The target is chorismate mutase from Nocardiaceae.

Target sequence: MTEEPDTQLTSLRAELDAIDARLLENIRDRIEVCSRVALVKREYDIPMMQPDRVGVVQERARDFARTHAMSEDFLVGVYELLIGEACRVEDLIIDAGTSVGERGR

Starting minibinder: MSLPEQARALRLENFRLMQELMAVHRMLHHAREAGSSKEYIESLERQIESLERQINENEEEILRIRRMIKAAQ

Co-folded model of the target and the binder:
């Protein structure tokens, strides 16, 4: 059956909405795991930042992009945003643990 | 500057250094793809090593400061 353009667009927009919902849930879940990782690092005095991982993470994103005919720079950019947010969350957790008795704000 | 303030300053510096490190990795990738000079590629590799060293040194100092805070409690 030939579909009208408006019906095709409505169906595609619904598909995008469903994908976006799953994307947001995965980002939420990723942040939650990053929080739990930060708590472990705080408890065992493990360094929060491991800079030697940056190249590995970027290359993994580029490999995925190449395999799926996606923009490499786009996926690297997505991971850089996720890493930045993880660092922000980690900083909040460290502040809570290291300044409890002296935390004024 | 108090110990918590010193640790926070180092964490803020490491956040900035991490952003710079990610950018230099992108520059190195593009330089290799473009066939840039050996000298330029090597300079980017040295920048990465220097940034990694700075971040790691700051992380060690942050951990030392945290231990000092715990010992005083």

All structures and binding outcomes here are computed, and none has been measured.

## Phe15Tyr

The starting binder is our reference, the design a mutant has to beat. Its Phe15, in helix 1, rests against the target's Gly84 and Cys87. What does adding a hydroxyl with Phe15Tyr do?

Prediction: Binding is essentially unchanged. Tyrosine covers the same patch, and its hydroxyl finds no partner on the target, so the reference keeps phenylalanine.

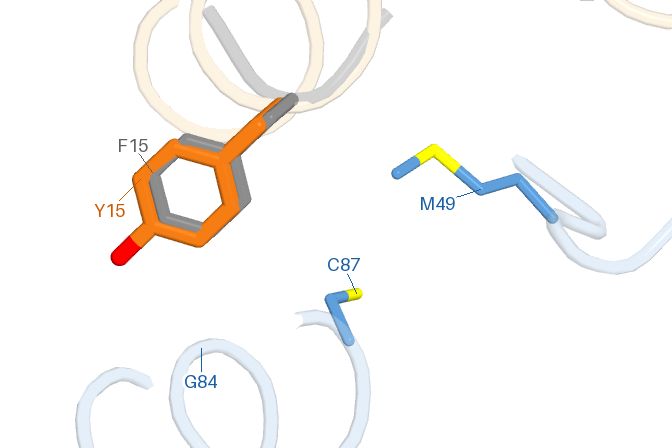
Phe15Tyr beside the target's Met49, Gly84 and Cys87, with the old side chain gray, the new one orange and target residues blue. Each close-up shows one of several predicted models, with close polar atoms joined by dashes; the discussion ignores those that don't recur across predictions.

## Pro4Glu

Early in helix 1, the binder's Pro4 leans on the target's Glu102. Does Pro4Glu make a difference?

Prediction: The mutant comes out level and is set aside. Glutamate only grazes the target's Thr98, which suggests that the proline contact contributes little.

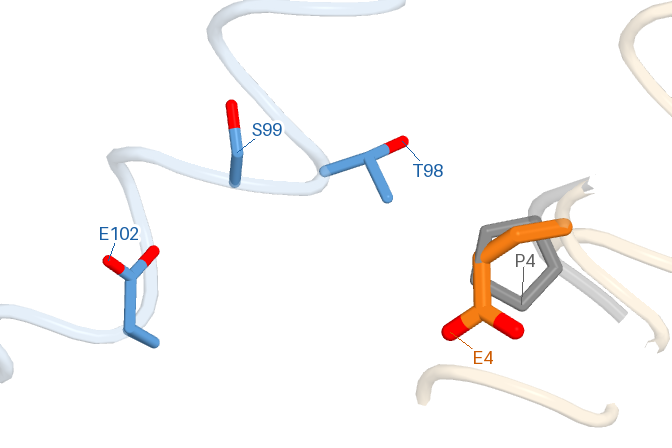
Pro4Glu with the target's Thr98, Ser99 and Glu102.

## Glu59Arg

Glu59, in helix 2, lies against a target loop, touching Pro47 and Met49 and hydrogen bonding to the backbone of Met48. What happens when Glu59Arg reverses its charge?

Prediction: Binding is weaker. Arginine keeps the hydrogen bond but trades the target's Met49 for Gln50 and Pro51. The binder's Asn14 and Glu52 also lose their contacts, so the longer, positive side chain probably disturbs the fit around this loop.

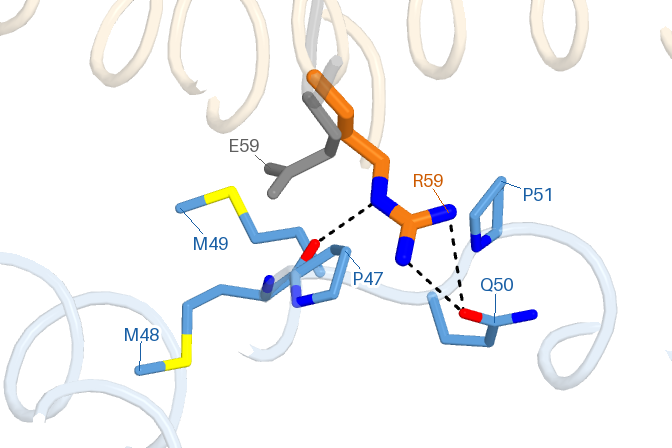
Glu59Arg along the target's Pro47, Met48, Met49, Gln50 and Pro51.

## Arg11Leu and Arg66Met

In helix 1, Arg11 forms salt bridges with the target's Asp91 and Asp95 and touches Ile94. In helix 2, Arg66 pairs with the target's Asp45 and lies along Arg42, hydrogen bonding to its backbone. Can the hydrophobic swaps Arg11Leu and Arg66Met stand in?

Prediction: The pair destabilizes the complex. Both new side chains touch the target's Ile94, and methionine also reaches Thr98, but neither can pair with an aspartate. Lost salt bridges are a likely cause, though the cost can't be divided between the swaps.

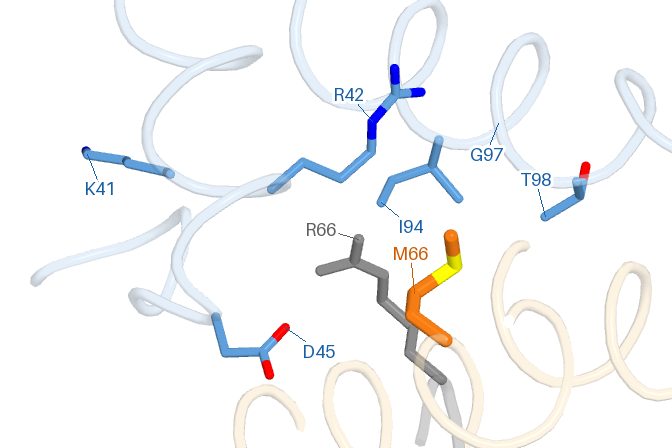
Arg66Met near the target's Arg42, Asp45, Ile94 and Thr98.

## Ser2Thr and Glu52Ile

The binder's Ser2 sits in a loop with no lasting target contact, while Glu52, in helix 2, touches the target's Pro51. How do Ser2Thr and Glu52Ile fare together?

Prediction: They tie with the reference and are not kept. Threonine stays clear of the target, and isoleucine meets Pro51 just as glutamate does.

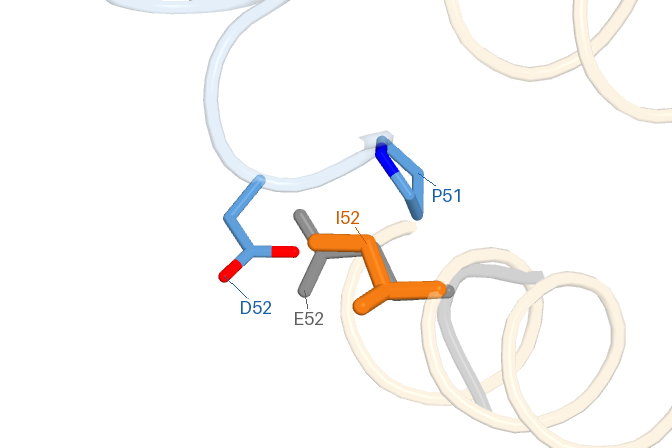
Glu52Ile next to the target's Pro51 and Asp52.

## Pro4Asn and Asn14Tyr

In helix 1, Pro4 contacts the target's Glu102 and Asn14 nestles against Met49. What comes of combining Pro4Asn with the bulkier Asn14Tyr?

Prediction: Binding is much weaker. Asn4 touches the target's Thr98, while Tyr14 lies on Met48 and hydrogen bonds to the Met49 backbone. The binder's Glu59 loses its contact with Met49. Since position 4 tolerates glutamate, crowding by the tyrosine is the likelier cause, but neither swap is tested alone.

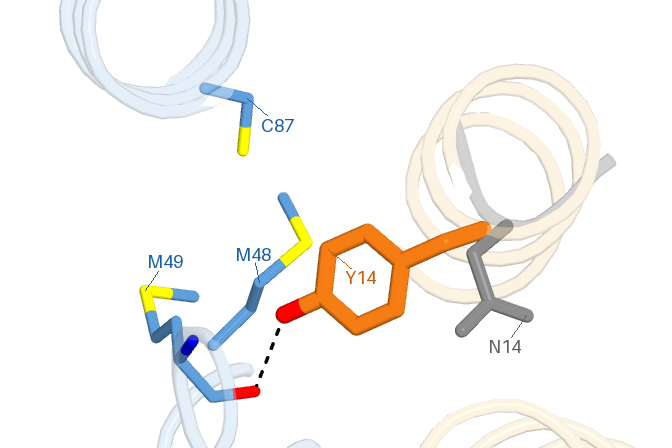
Asn14Tyr with the target's Met48, Met49 and Cys87.

## Arg8Leu and Glu59Lys

Arg8, in helix 1, makes a salt bridge with the target's Asp95, and Glu59 holds the target loop from Pro47 to Met49. How does the binder respond to Arg8Leu plus Glu59Lys?

Prediction: This mutant falls far behind, with no reliable bound arrangement from which to read contacts. Leucine cannot form the salt bridge, and lysine repeats the charge reversal of Glu59Arg, so both may contribute.

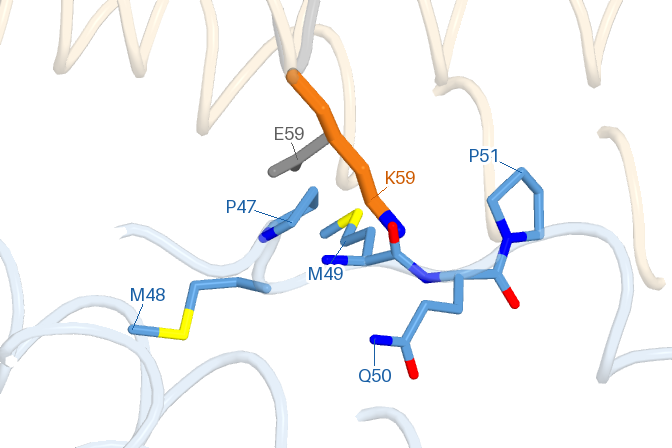
Glu59Lys laid onto the reference's pose, near the target's Pro47, Met48, Met49 and Pro51.

## Ala7Lys and Phe15Arg

Ala7, in helix 1, has no steady partner on the target, and Phe15 covers the target's Gly84 and Cys87. What do two new positive charges, Ala7Lys and Phe15Arg, bring?

Prediction: The mutant comes out ahead and becomes the reference. Lys7 reaches the target's Ile94, touching it and hydrogen bonding to its backbone and to Thr98. Arg15 lies against the target's Arg88 and forms a salt bridge with Asp91. Long, positive side chains plausibly suit this aspartate-bearing helix, although the gain belongs to the pair.

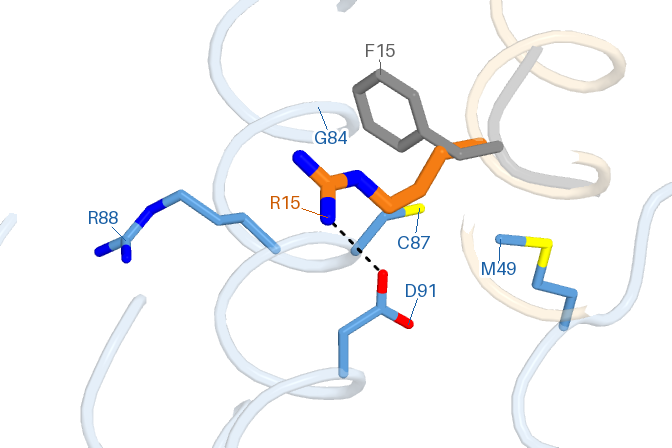
Phe15Arg among the target's Gly84, Cys87, Arg88 and Asp91.

## Arg66Trp

In this reference, Arg66 still bonds to the target's Asp45 and the Arg42 backbone, and it also touches Ile94. How does a large ring, Arg66Trp, compare?

Prediction: The swap destabilizes the complex. Tryptophan settles on the target's Gly97 and Thr98, abandoning arginine's polar partners as methionine does. The binder's Lys70 picks up Asp45, but apparently cannot make up for the loss.

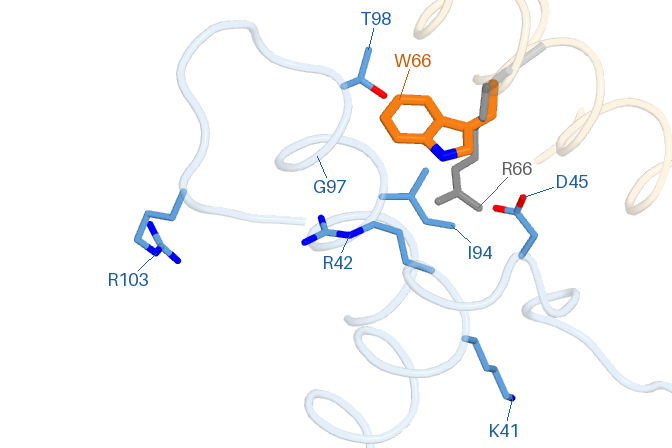
Arg66Trp with the target's Arg42, Asp45, Gly97 and Thr98.

## Met22Val

Midway along helix 1, Met22 fits against the target's Val54, Glu80 and Ile83, with a backbone hydrogen bond to Gln58. What is the effect of shortening it with Met22Val?

Prediction: Binding is weaker, so methionine stays. Valine falls short of the target's Ile83, and the binder's Arg26 stops resting on Val76 and Glu80. In this reference, methionine's reach seems to support the local packing.

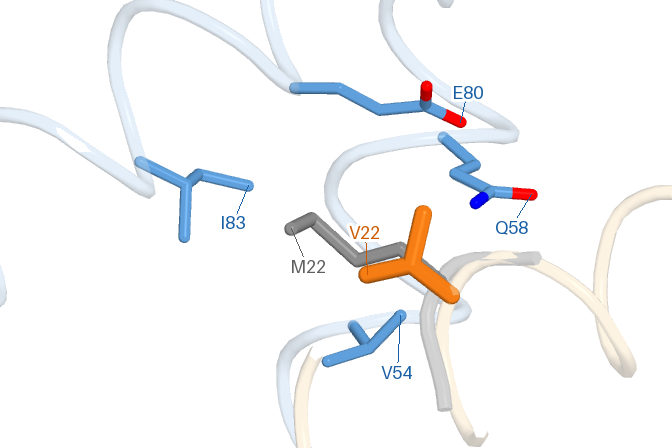
Met22Val facing the target's Val54, Gln58, Glu80 and Ile83.

## Glu52Ile

The binder's Glu52 still touches the target's Pro51. What does Glu52Ile do by itself?

Prediction: Binding is about the same, and the swap is not adopted. Isoleucine contacts the target's Asp52 as well as Pro51, with no evident benefit.

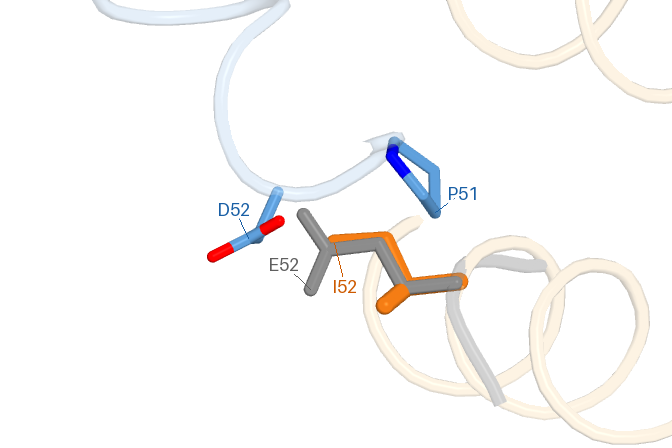
Glu52Ile beside the target's Pro51 and Asp52.

## Glu52Val

Does a smaller branched side chain, Glu52Val, change things at that same contact with the target's Pro51?

Prediction: It is another draw. Valine touches Pro51 too, so this contact appears indifferent to whether its partner is acidic or hydrophobic. Glutamate remains.

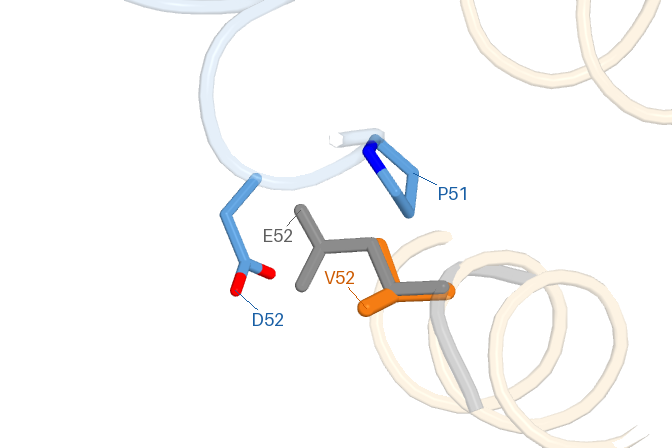
Glu52Val beside the target's Pro51 and Asp52.

## Arg15Tyr

The binder's Arg15 lies against the target's Arg88 and pairs with Asp91. What happens when Arg15Tyr exchanges that charge for a ring and a hydroxyl?

Prediction: Binding is stronger, and this mutant is the new reference. Tyrosine presses on the target's Met49 and Cys87 and hydrogen bonds to Asp91 and the Cys87 backbone. The binder's charges rearrange too: Lys7 pairs with the target's Asp95, and Arg8 takes over the Asp91 salt bridge from Arg11.

Combining packing with hydrogen bonds probably explains the gain. Yet Phe15Tyr changes little in the starting binder, which differs from this one, once mutated, only at position 7. Tyrosine's value therefore seems to depend on Lys7.

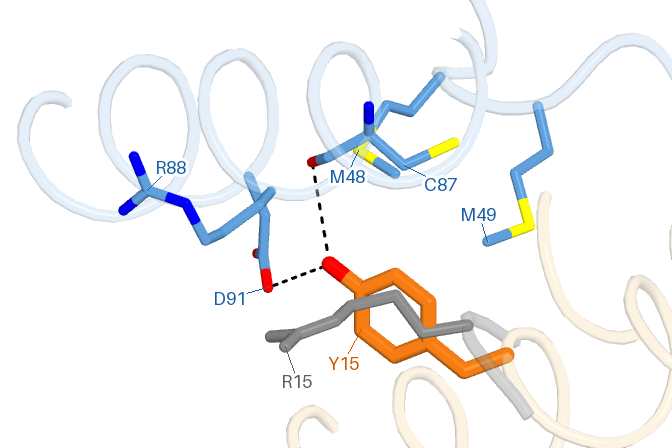
Arg15Tyr among the target's Met49, Cys87, Arg88 and Asp91.

## Lys7Arg

The binder's Lys7 now forms a salt bridge with the target's Asp95. Is Lys7Arg, which keeps the charge, an equivalent?

Prediction: Arginine comes out behind. It pairs with Asp95 and lies against it, but the neighboring Arg8 loses its salt bridge to the target's Asp91. The broader arginine head may upset how these charges share the surface.

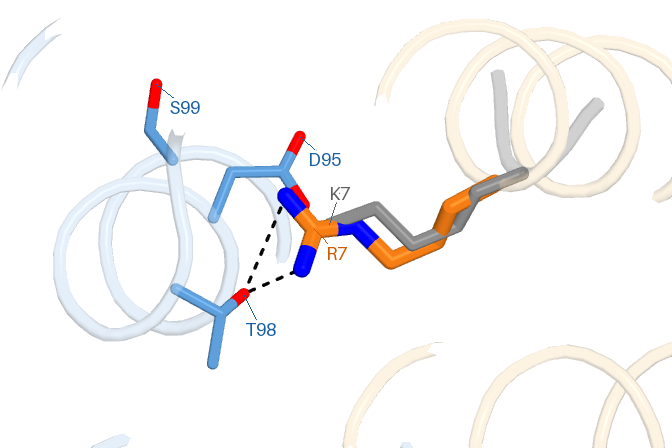
Lys7Arg near the target's Asp95, Thr98 and Ser99.

## Leu63Pro

Leu63, in helix 2, covers the target's Asp45, Ile46 and Pro47. What does Leu63Pro do here?

Prediction: It strongly destabilizes the complex. Proline touches only Asp45 and, lacking a backbone NH, probably distorts the helix. The effects reach helix 1, where Tyr15 loses the target's Met49 and its hydrogen bond to Cys87, and Arg8 lets go of Asp91.

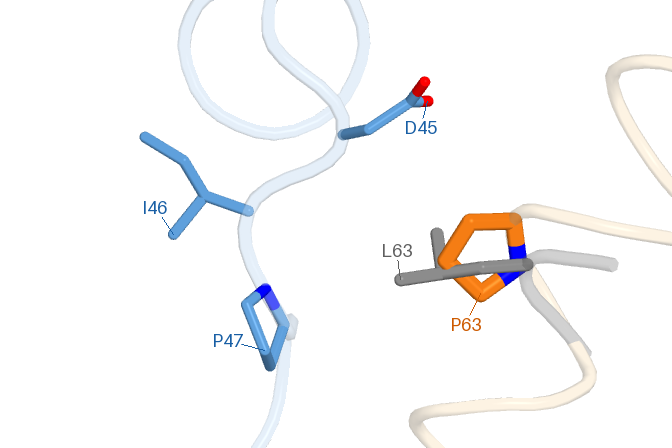
Leu63Pro against the target's Asp45, Ile46 and Pro47.

## Ile65Leu

Ile65 is also in helix 2, but makes no consistent contact with the target. Does Ile65Leu matter?

Prediction: The mutant is on a par with the reference and is not kept. Leucine also stays off the target. The binder's Arg66 and Gln73 lose touch with the target's Thr98, suggesting those contacts are dispensable.

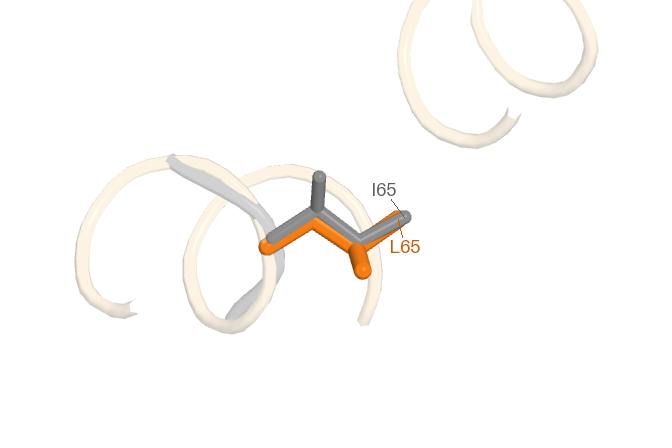
Ile65Leu, with no target residue close enough to draw.

## Ser36Asp and Lys38Ala

Neither Ser36, in the loop between the binder's helices, nor Lys38, early in helix 2, has a steady target contact. Do Ser36Asp and Lys38Ala, which make the binder more negative, have an effect?

Prediction: Binding hardly moves, and the reference stands. Both positions remain away from the target, presumably too far for their charge to count.

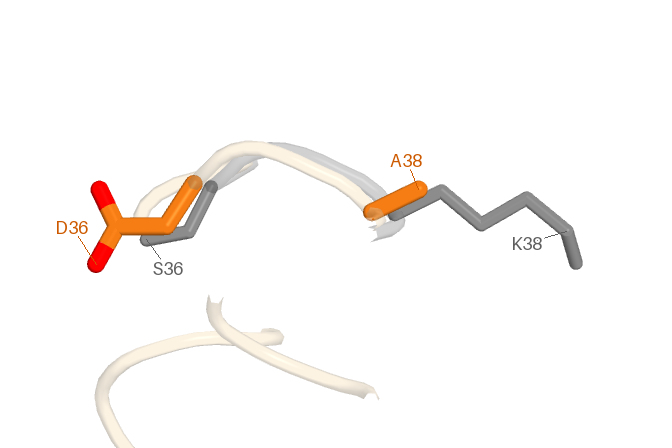
Ser36Asp and Lys38Ala, with no target residue close enough to draw.

## Met22Val with Tyr15 present

In the current reference, Met22 contacts the target's Val54, Glu80 and Gln58, but no longer Ile83. How does Met22Val fare in this setting?

Prediction: This time it comes out even, and methionine is retained. Valine keeps the same partners, and the binder's Arg26 gains a salt bridge with the target's Asp73. With no Ile83 contact to lose, the shorter side chain may cost less than before.

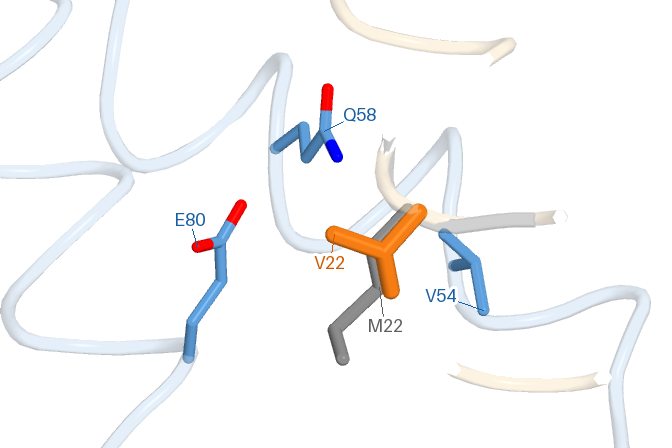
Met22Val facing the target's Val54, Gln58 and Glu80.

## Arg8Tyr and Arg26Gln

Near one end of helix 1, Arg8 pairs with the target's Asp91. Toward the other, Arg26 pairs with Glu80 and rests on Val76. What follows from Arg8Tyr and Arg26Gln together?

Prediction: Binding is far weaker, and no dependable bound structure emerges. Neither new residue can form a salt bridge, so helix 1 plausibly loses an anchor at each end. Which loss matters more is unresolved.

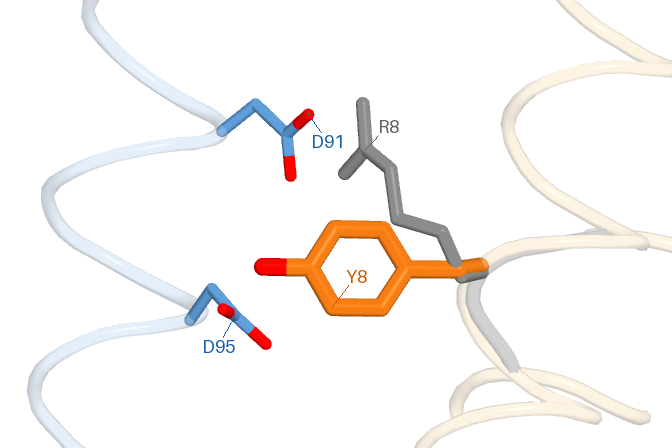
Arg8Tyr laid onto the reference's pose, near the target's Asp91 and Asp95.

## What the predictions favor

The best design overall carries Ala7Lys and Phe15Tyr, the latter reached by way of arginine. It comes out far ahead of the starting binder in the prediction, with a confidently modelled interface.

Final sequence: MSLPEQKRALRLENYRLMQELMAVHRMLHHAREAGSSKEYIESLERQIESLERQINENEEEILRIRRMIKAAQ

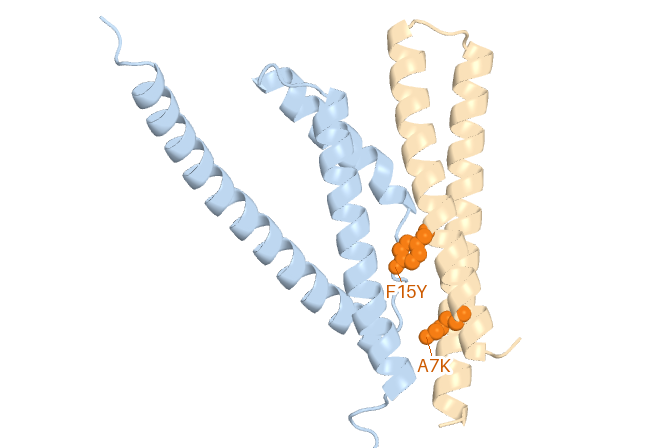
The whole final complex, with the target pale blue, the binder pale orange and side chains that differ from the start as orange spheres.

On helix 1, the predictions favor positive side chains facing the target's acids: Lys7 at Asp95, Arg8 at Asp91 and Arg26 at Glu80. Lysine does better than arginine at position 7, while the case for Arg8, Arg11 and Arg26 rests on paired swaps. Alongside Lys7, position 15 prefers tyrosine, which can both pack and hydrogen bond.

In the middle, the binder's Met18, Leu21 and Ile55, all untested, cover the hydrophobic surface of the target's Met49, Pro51 and Val54. Methionine is the safer choice at binder position 22. Helix 2 holds the target's Arg42 to Met49 stretch with an acidic Glu59, a hydrophobic Leu63 and a positive Arg66. Binder positions 2, 4, 36, 38, 52 and 65 look tolerant, but offer no predicted gain.

The changes to avoid are a positive charge at 59, proline at 63, hydrophobic replacements for the salt-bridging arginines and, probably, a bulky ring at 14.